# Mutating a minibinder against a bacterial OmpR/PhoB-type domain

Target, from a bacterial OmpR/PhoB-type domain-containing protein: MARIKSLLRRVPKTEHEVYQVANLELNRLTREVFRDRQKIELTQKEFALLQLLMEHQSEVLTRTQIASLVWNINFNTDTNVVDVVVRRLRSKIDDHFSPKLIHTVRGMGYKLDAQA

Starting binder, 70 residues: SRKEELIEEVRELIKEAQELIKQKKVKELKRLFRELRRVYRMLKKEASEDEIEDIRDFYEAIEENVKRNQ

Predicted structure:
């Protein structure tokens, strides 16, 4: 009965452990990431950033929000580190793939979305 | 150990650089960055990338800030 109720609640148990957006897949338990079925090796911060963006799919996260959640730094700290790591993450999962998933929202921050 | 001492020294220099950026002290930042770069290069010879990932990220952010002048 519990398995049937989980299926009816729109979010199966397996999808809670794995995030998927277009051909990008992130497994929270194994910490494996695939883009277009290619395994992608990420550093600890790159993975944390990607998981954060996927958890908030289609939401714009400000540079300050990202810095706080990934590097645990306060709002008065230089947030250029976010731009550095986003660039590296893009080079690994976005630049050579389609569709592009990580979008800059000028003056605000970043979002991950299958639609531009 | 030498590695641990370099990590601590680089972290202190990064903290000082971030404060100088916040205060917009461009000349002091450029002088400090020369020392930060020197110590960071020594650290890279002693540590793996995984061990110093946060340091690398903050170093690169400071480097970009210095190059853009402030």
């Amino acid at each position: 009965m519990a398995r049937i109720k989980s299926l009816l609640r729109r979010v199966p148990k397996t999808e809670h452990e794995v995030y998927q957006v277009a051909n990008l897949e992130l497994n929270r338990l194994t910490r494996e990431v695939f883009r277009d079925r290619q395994k992608i090796e990420l550093t600890q911060k790159e993975f944390a950033l990607l998981q954060l963006l996927m958890e908030h799919q289609s939401e714009v996260l400000t540079r300050t929000q990202i810095a706080s959640l990934v590097w645990n730094i306060n709002f008065n700290t230089d947030t250029n580190v976010v731009d550095v790591v986003v660039r590296r993450l893009r080079s690994k999962i976005d630049d050579h793939f389609s569709p592009k998933l990580i979008h800059t929202v000028r003056g605000m921050g970043y979002k991950l979305d299958a639609q531009a | 150990s030498r590695k641990e001492e370099l990590i601590e020294e680089v972290r202190e220099l990064i903290k000082e650089a971030q404060e100088l950026i916040k205060q917009k002290k461009v000349k002091e930042l450029k002088r400090l960055f020369r020392e930060l770069r020197r110590v960071y290069r020594m650290l890279k010879k002693e540590a793996s990338e995984d061990e110093i990932e946060d340091i690398r990220d903050f170093y690169e952010a400071i480097e970009e800030n210095v190059k853009r002048n402030q």

The site includes the target's helical residues Q44, K45, E46, N80, V81, V84, R87 and R88, and its loop residues T43, W71, F75, T77 and D78. It offers positive charges alongside valines and aromatic rings, and the starting binder meets it with helix 3.

Every effect on binding described here is computed from predicted structures, so neither structures nor outcomes are measured. All mutations are in the binder. Each variant is made from, and compared with, the best design so far, called the reference.

## R11→K/D57→L

Problem: What follows from exchanging basic residues in helix 1 and replacing a helix 3 aspartate with leucine?

Solution: R11→K/D57→L improves predicted binding and becomes the reference. Position 11 has no steady target contact either way. D57 lay against target V85 and formed a salt bridge with target R88; L57 gives up the bridge and packs against target K45 and V85. Binder D54 also gains a hydrogen bond to target W71. Nonpolar packing plausibly helps, though neither mutation is tested alone.

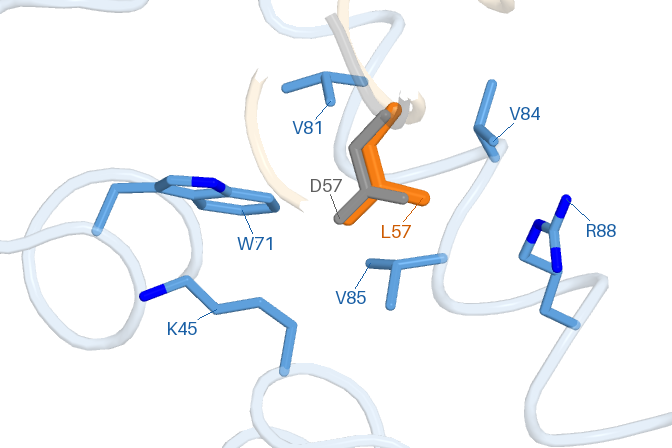
D57→L, with the old side chain gray, the new one orange, and target residues including K45, W71, V85 and R88 blue. The close-ups each come from a single predicted structure, whose polar contacts are dashed; some don't hold up in repeat predictions, and the text doesn't count them.

## E53→S

Problem: How does a small hydroxyl side chain compare with glutamate here in helix 3?

Solution: E53→S greatly underperforms in silico. E53 hydrogen-bonds to target T43 and the backbone of target Q44 and K45, while resting against T43 and K45. With serine, the binder cannot be placed confidently. Serine probably lacks the reach and the carboxylate this network uses.

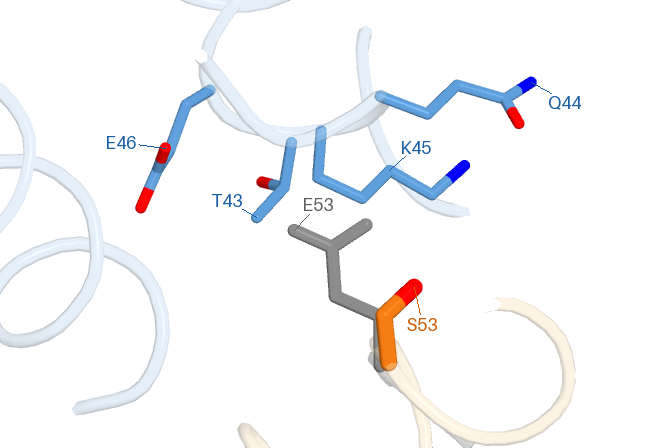
E53→S beside target T43, Q44, K45 and E46.

## F58→I/E60→Y

Problem: What happens when helix 3 loses one aromatic ring and gains another?

Solution: Predicted binding is sharply reduced by F58→I/E60→Y. In the reference, F58 lies against target W71 and V81, while E60 touches target V84 and pairs with target R88. The variant has no reliable pose, and losing either the ring packing or the salt bridge could be responsible.

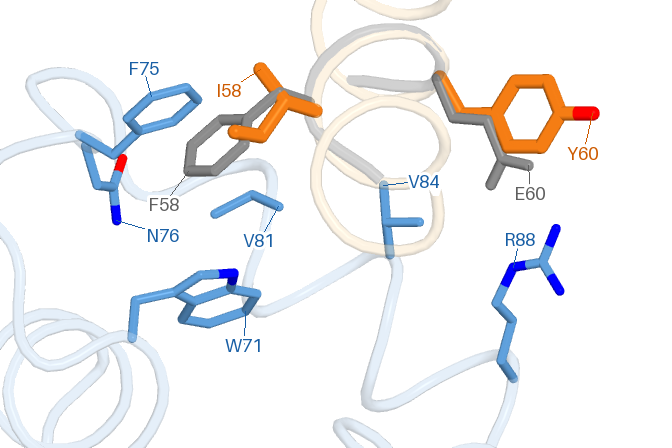
F58→I/E60→Y laid onto the reference pose, near target W71, F75, V81, V84 and R88.

## R56→K/E64→G

Problem: How do lysine and glycine fare at these helix 3 positions?

Solution: R56→K/E64→G underperforms by a wide margin in silico. R56 sat near the like charge of target R88, and E64 formed a salt bridge with target R87. The new placement is uncertain. Lysine preserves the charge, whereas glycine removes an acid and tends to loosen helices, making it the likelier cause.

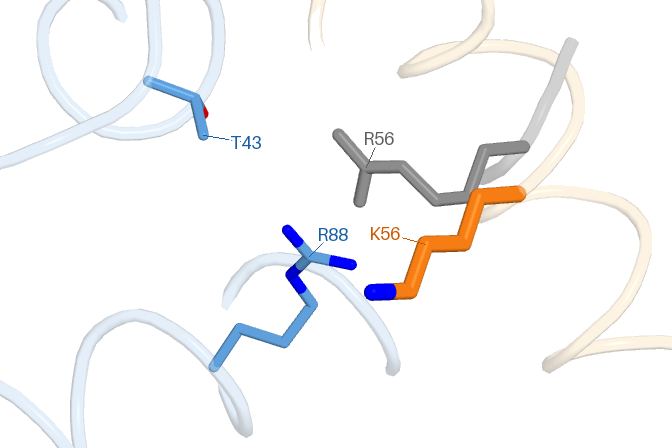
R56→K with target T43 and R88.

## F58→R/E60→I

Problem: What if a nonpolar position in helix 3 becomes charged, and a charged one nonpolar?

Solution: F58→R/E60→I strongly reduces predicted binding, and no dependable complex emerges. Arginine would bring charge to target W71 and V81, where phenylalanine packed. Isoleucine cannot replace the salt bridge to target R88. These possible costs cannot be separated.

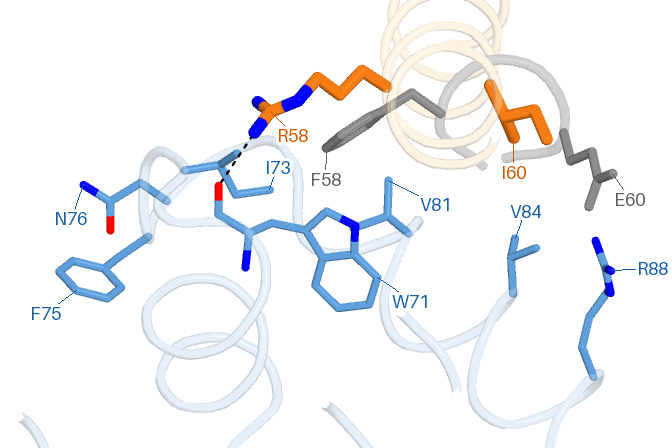
F58→R/E60→I near target W71, F75, V81, V84 and R88.

## R56→V

Problem: What does valine do in place of this helix 3 arginine?

Solution: R56→V outperforms the reference in silico and is carried forward. Arginine held a positive charge close to target R88, which valine only grazes. Binder L57 now packs against that target arginine too. Relief of charge repulsion is a reasonable explanation.

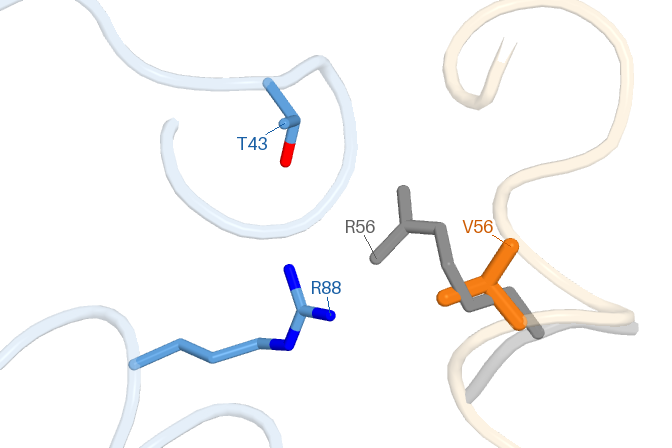
R56→V with target T43 and R88.

## L57→M

Problem: How does methionine compare with leucine in helix 3?

Solution: With L57→M, predicted binding is greatly reduced. Leucine contacts target K45, V85 and R88; methionine keeps K45 and V85 but loses R88. Both are hydrophobic, so leucine's branched shape may fit better than a longer, more flexible chain.

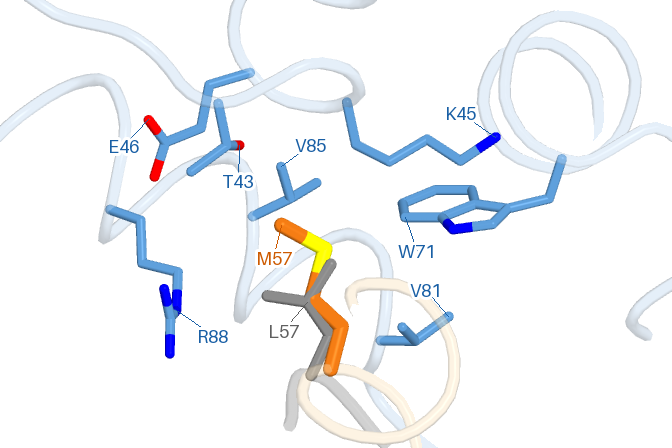
L57→M among target residues including K45, V85 and R88.

## N69→Q

Problem: What comes of lengthening an amide side chain at the end of helix 3?

Solution: N69→Q leaves predicted binding essentially unchanged and is not kept. Neither residue steadily contacts the target, consistent with a conservative change outside the interface.

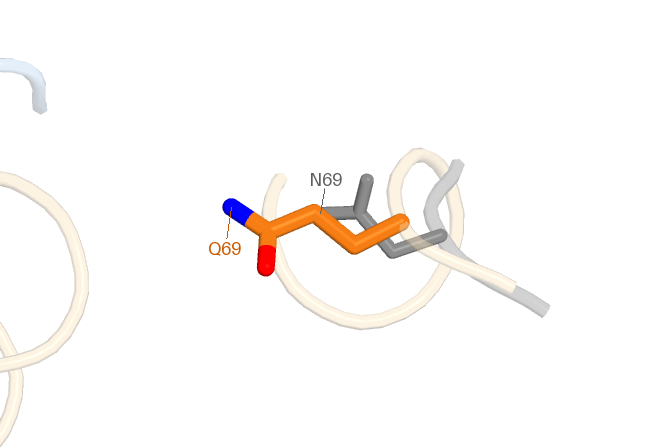
N69→Q, with no target residue close enough to draw.

## E53→T/A61→M

Problem: How does helix 3 respond to one shorter side chain and one longer?

Solution: E53→T/A61→M heavily underperforms in silico, without a trustworthy pose. Threonine probably cannot reproduce glutamate's hydrogen bonds to target T43, Q44 and K45. A61 sits against target N80 and V81, where methionine might be crowded. Either mutation could contribute.

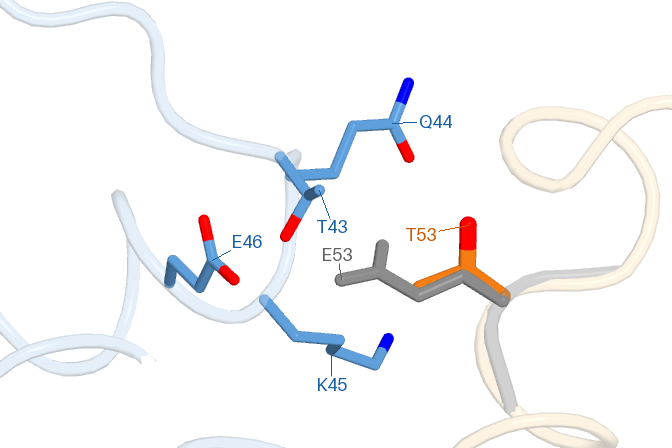
E53→T laid onto the reference pose, beside target T43, Q44, K45 and E46.

## E53→S with V56 present

Problem: What does serine at 53 do now that the reference carries V56?

Solution: E53→S again causes a large reduction in predicted binding and leaves the pose unresolved. Removing the positive charge at binder position 56 apparently cannot compensate for losing glutamate's bonds around target T43.

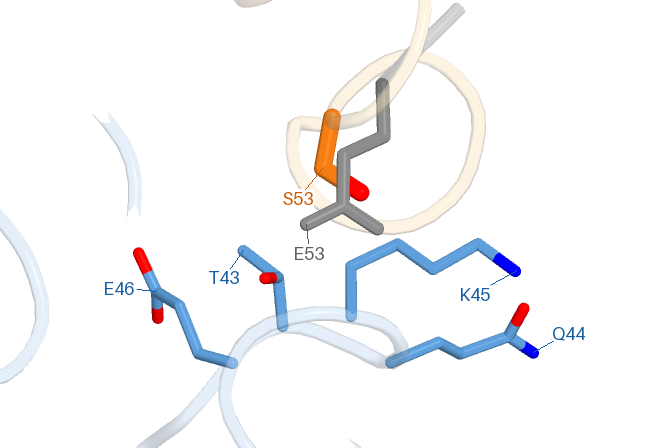
E53→S near target T43, Q44, K45 and E46.

## E53→S/E64→D

Problem: What if that serine is paired with a shorter acid farther along helix 3?

Solution: E53→S/E64→D also underperforms greatly in silico. Without a reliable pose, it is unclear whether D64 keeps glutamate's salt bridge to target R87. Serine alone already produces a large drop, so this says little about aspartate.

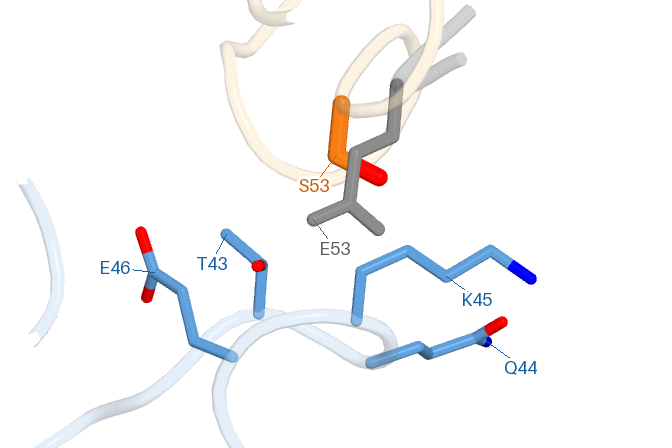
E53→S with target T43, Q44, K45 and E46.

## D54→W/A61→Y

Problem: What is the effect of adding two large aromatics to helix 3?

Solution: Predicted binding falls steeply with D54→W/A61→Y, and the binder finds no convincing placement. D54 supplied a salt bridge to target K45 and a hydrogen bond to target W71, while A61 fitted against target N80 and V81. Lost charge pairing, excess bulk or both may be to blame.

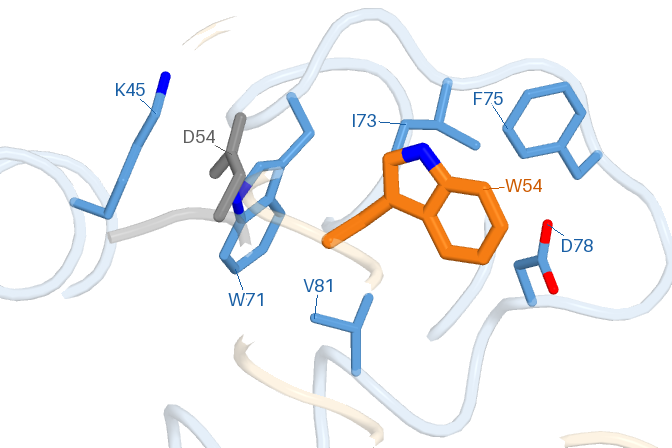
D54→W near target K45, W71, F75 and V81.

## E60→N

Problem: How does a neutral amide compare with this helix 3 acid?

Solution: E60→N alone sharply reduces predicted binding, leaving no well-defined pose. Asparagine is shorter and uncharged, suggesting that glutamate's reach across target V84, its salt bridge to target R88, or both are important.

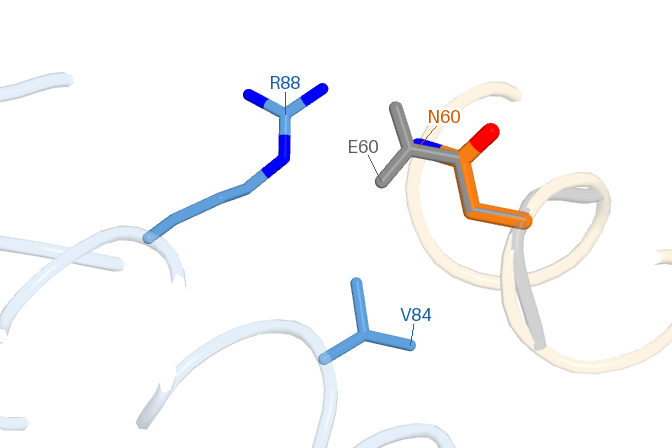
E60→N laid onto the reference pose, with target V84 and R88.

## V10→A

Problem: What happens when a helix 1 valine is trimmed to alanine?

Solution: V10→A outperforms in silico and becomes the reference. Neither side chain makes steady contact with the target, so the contacts do not explain the gain.

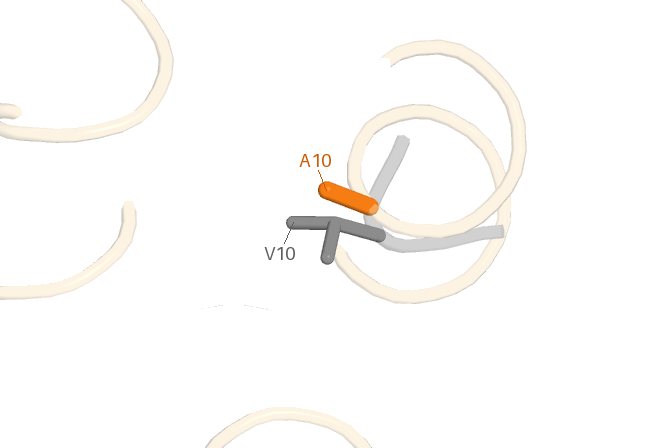
V10→A, with no target residue near enough to show.

## E53→Y/E60→L

Problem: How do tyrosine and leucine fare in place of two helix 3 glutamates?

Solution: E53→Y/E60→L underperforms severely in silico, and its pose is uncertain. It removes the carboxylates that bond around target T43 and pair with target R88. Both positions were sensitive to single mutations, so both losses may count.

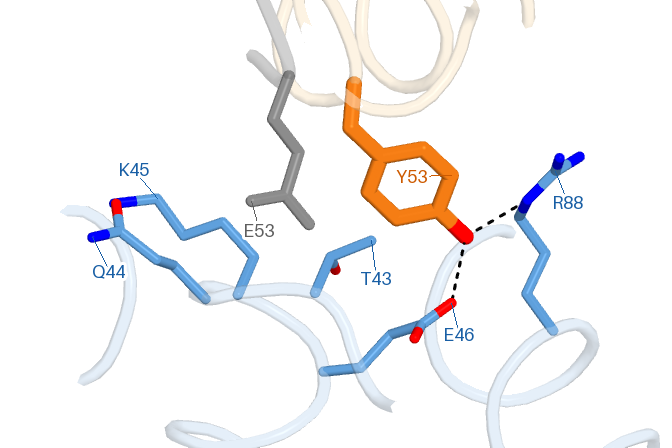
E53→Y beside target T43, Q44, K45 and R88.

## K30→L/V56→E

Problem: What results from a leucine in helix 2 and another acid in helix 3?

Solution: Predicted binding is improved by K30→L/V56→E, and both mutations are kept. Position 30 has no steady target contact before or after. Where V56 only brushed target R88, E56 packs against it and forms a salt bridge. The progression from arginine to valine to glutamate fits charge complementarity, although a contribution from L30 cannot be excluded.

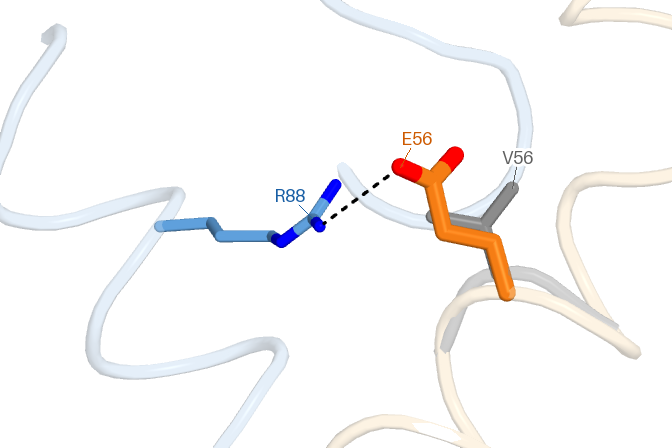
V56→E with target R88.

## E53→Q/E64→L

Problem: What if one helix 3 glutamate becomes its amide and another becomes leucine?

Solution: E53→Q/E64→L greatly reduces predicted binding and yields no reliable placement. Glutamine keeps the length but lacks the charge, and may accept hydrogen bonds from the backbone of target Q44 and K45 less well. Leucine cannot form the salt bridge to target R87. Neither effect is isolated.

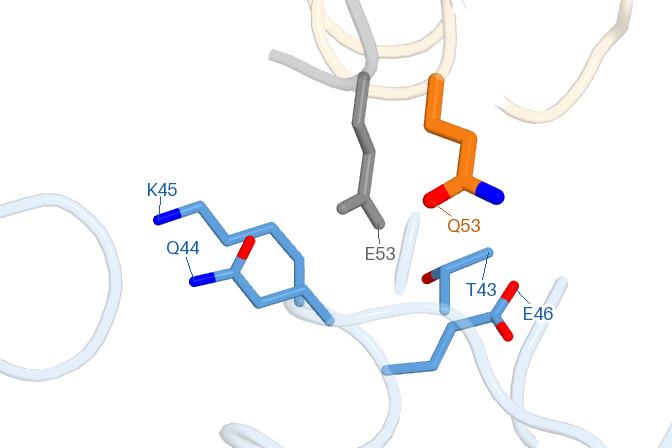
E53→Q beside target T43, Q44, K45 and E46.

## E12→S/E64→D

Problem: How does aspartate at 64 fare alongside a serine in helix 1?

Solution: E12→S/E64→D roughly matches the reference in silico and is not adopted. Position 12 makes no steady target contact in either form. D64 preserves the salt bridge to target R87, suggesting that either acid can serve. Binder F58 loses a contact with target F75, without an evident net cost.

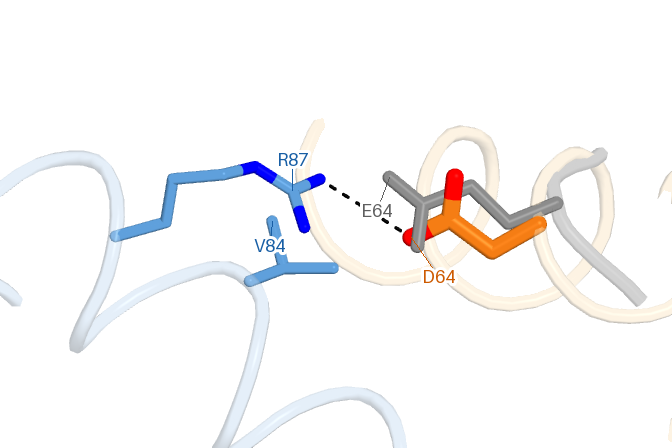
E64→D with target V84 and R87.

## I14→F/E60→Y

Problem: What do aromatic rings do at these positions in helices 1 and 3?

Solution: I14→F/E60→Y underperforms by a large margin in silico. E60 packed against target V84 and by now bridged both target R87 and R88; tyrosine merely skims V84 and R88. Binder position 14 loses its faint contact with target F75, and binder F58 loses target W71, although binder L57 regains target V85. The missing salt bridges are a likely cause, but F14 may contribute.

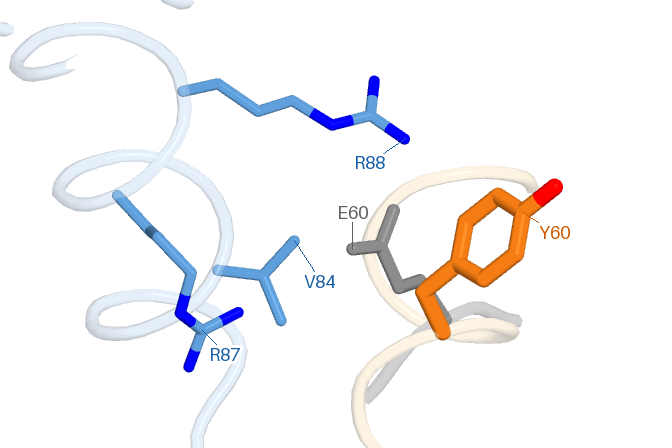
E60→Y with target V84, R87 and R88.

## The final design and what the target wants

Best design overall: SRKEELIEEAKELIKEAQELIKQKKVKELLRLFRELRRVYRMLKKEASEDEIEDIELFYEAIEENVKRNQ

It carries V10→A/R11→K/K30→L/R56→E/D57→L, far outperforms the starting binder in silico, and has a confidently predicted interface.

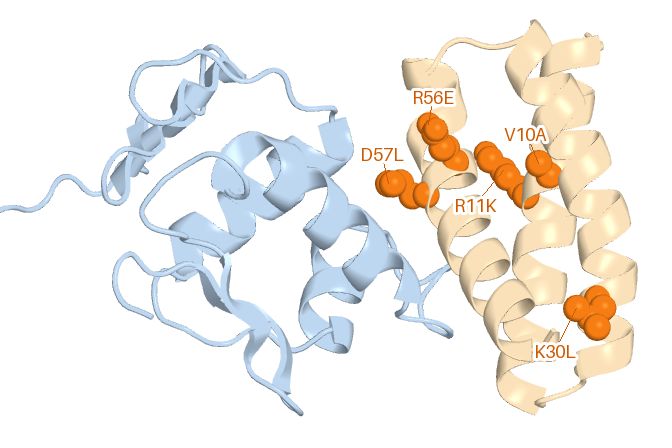
The final complex, with the target pale blue, the binder pale orange and side chains that differ from the start as orange spheres.

The predictions favor an acidic helix 3 with nonpolar residues amid its contact face. Binder E53 bonds to target T43 and the adjoining backbone, and binder E60 pairs with target R87 and R88; every variant replacing either has much lower predicted binding. Further binder acids complement the site: D54 meets target K45 and W71, E56 meets target R88, and glutamate or aspartate at 64 meets target R87.

For packing, the predictions favor leucine over methionine at binder position 57, against target K45 and R88. They also support keeping binder F58 against target W71, F75 and V81, and the small A61 against target N80 and V81, although these two, like D54, were changed only in paired mutations. They argue against positive charge at 56, against removing the interface acids and, more tentatively, against bulk at 61.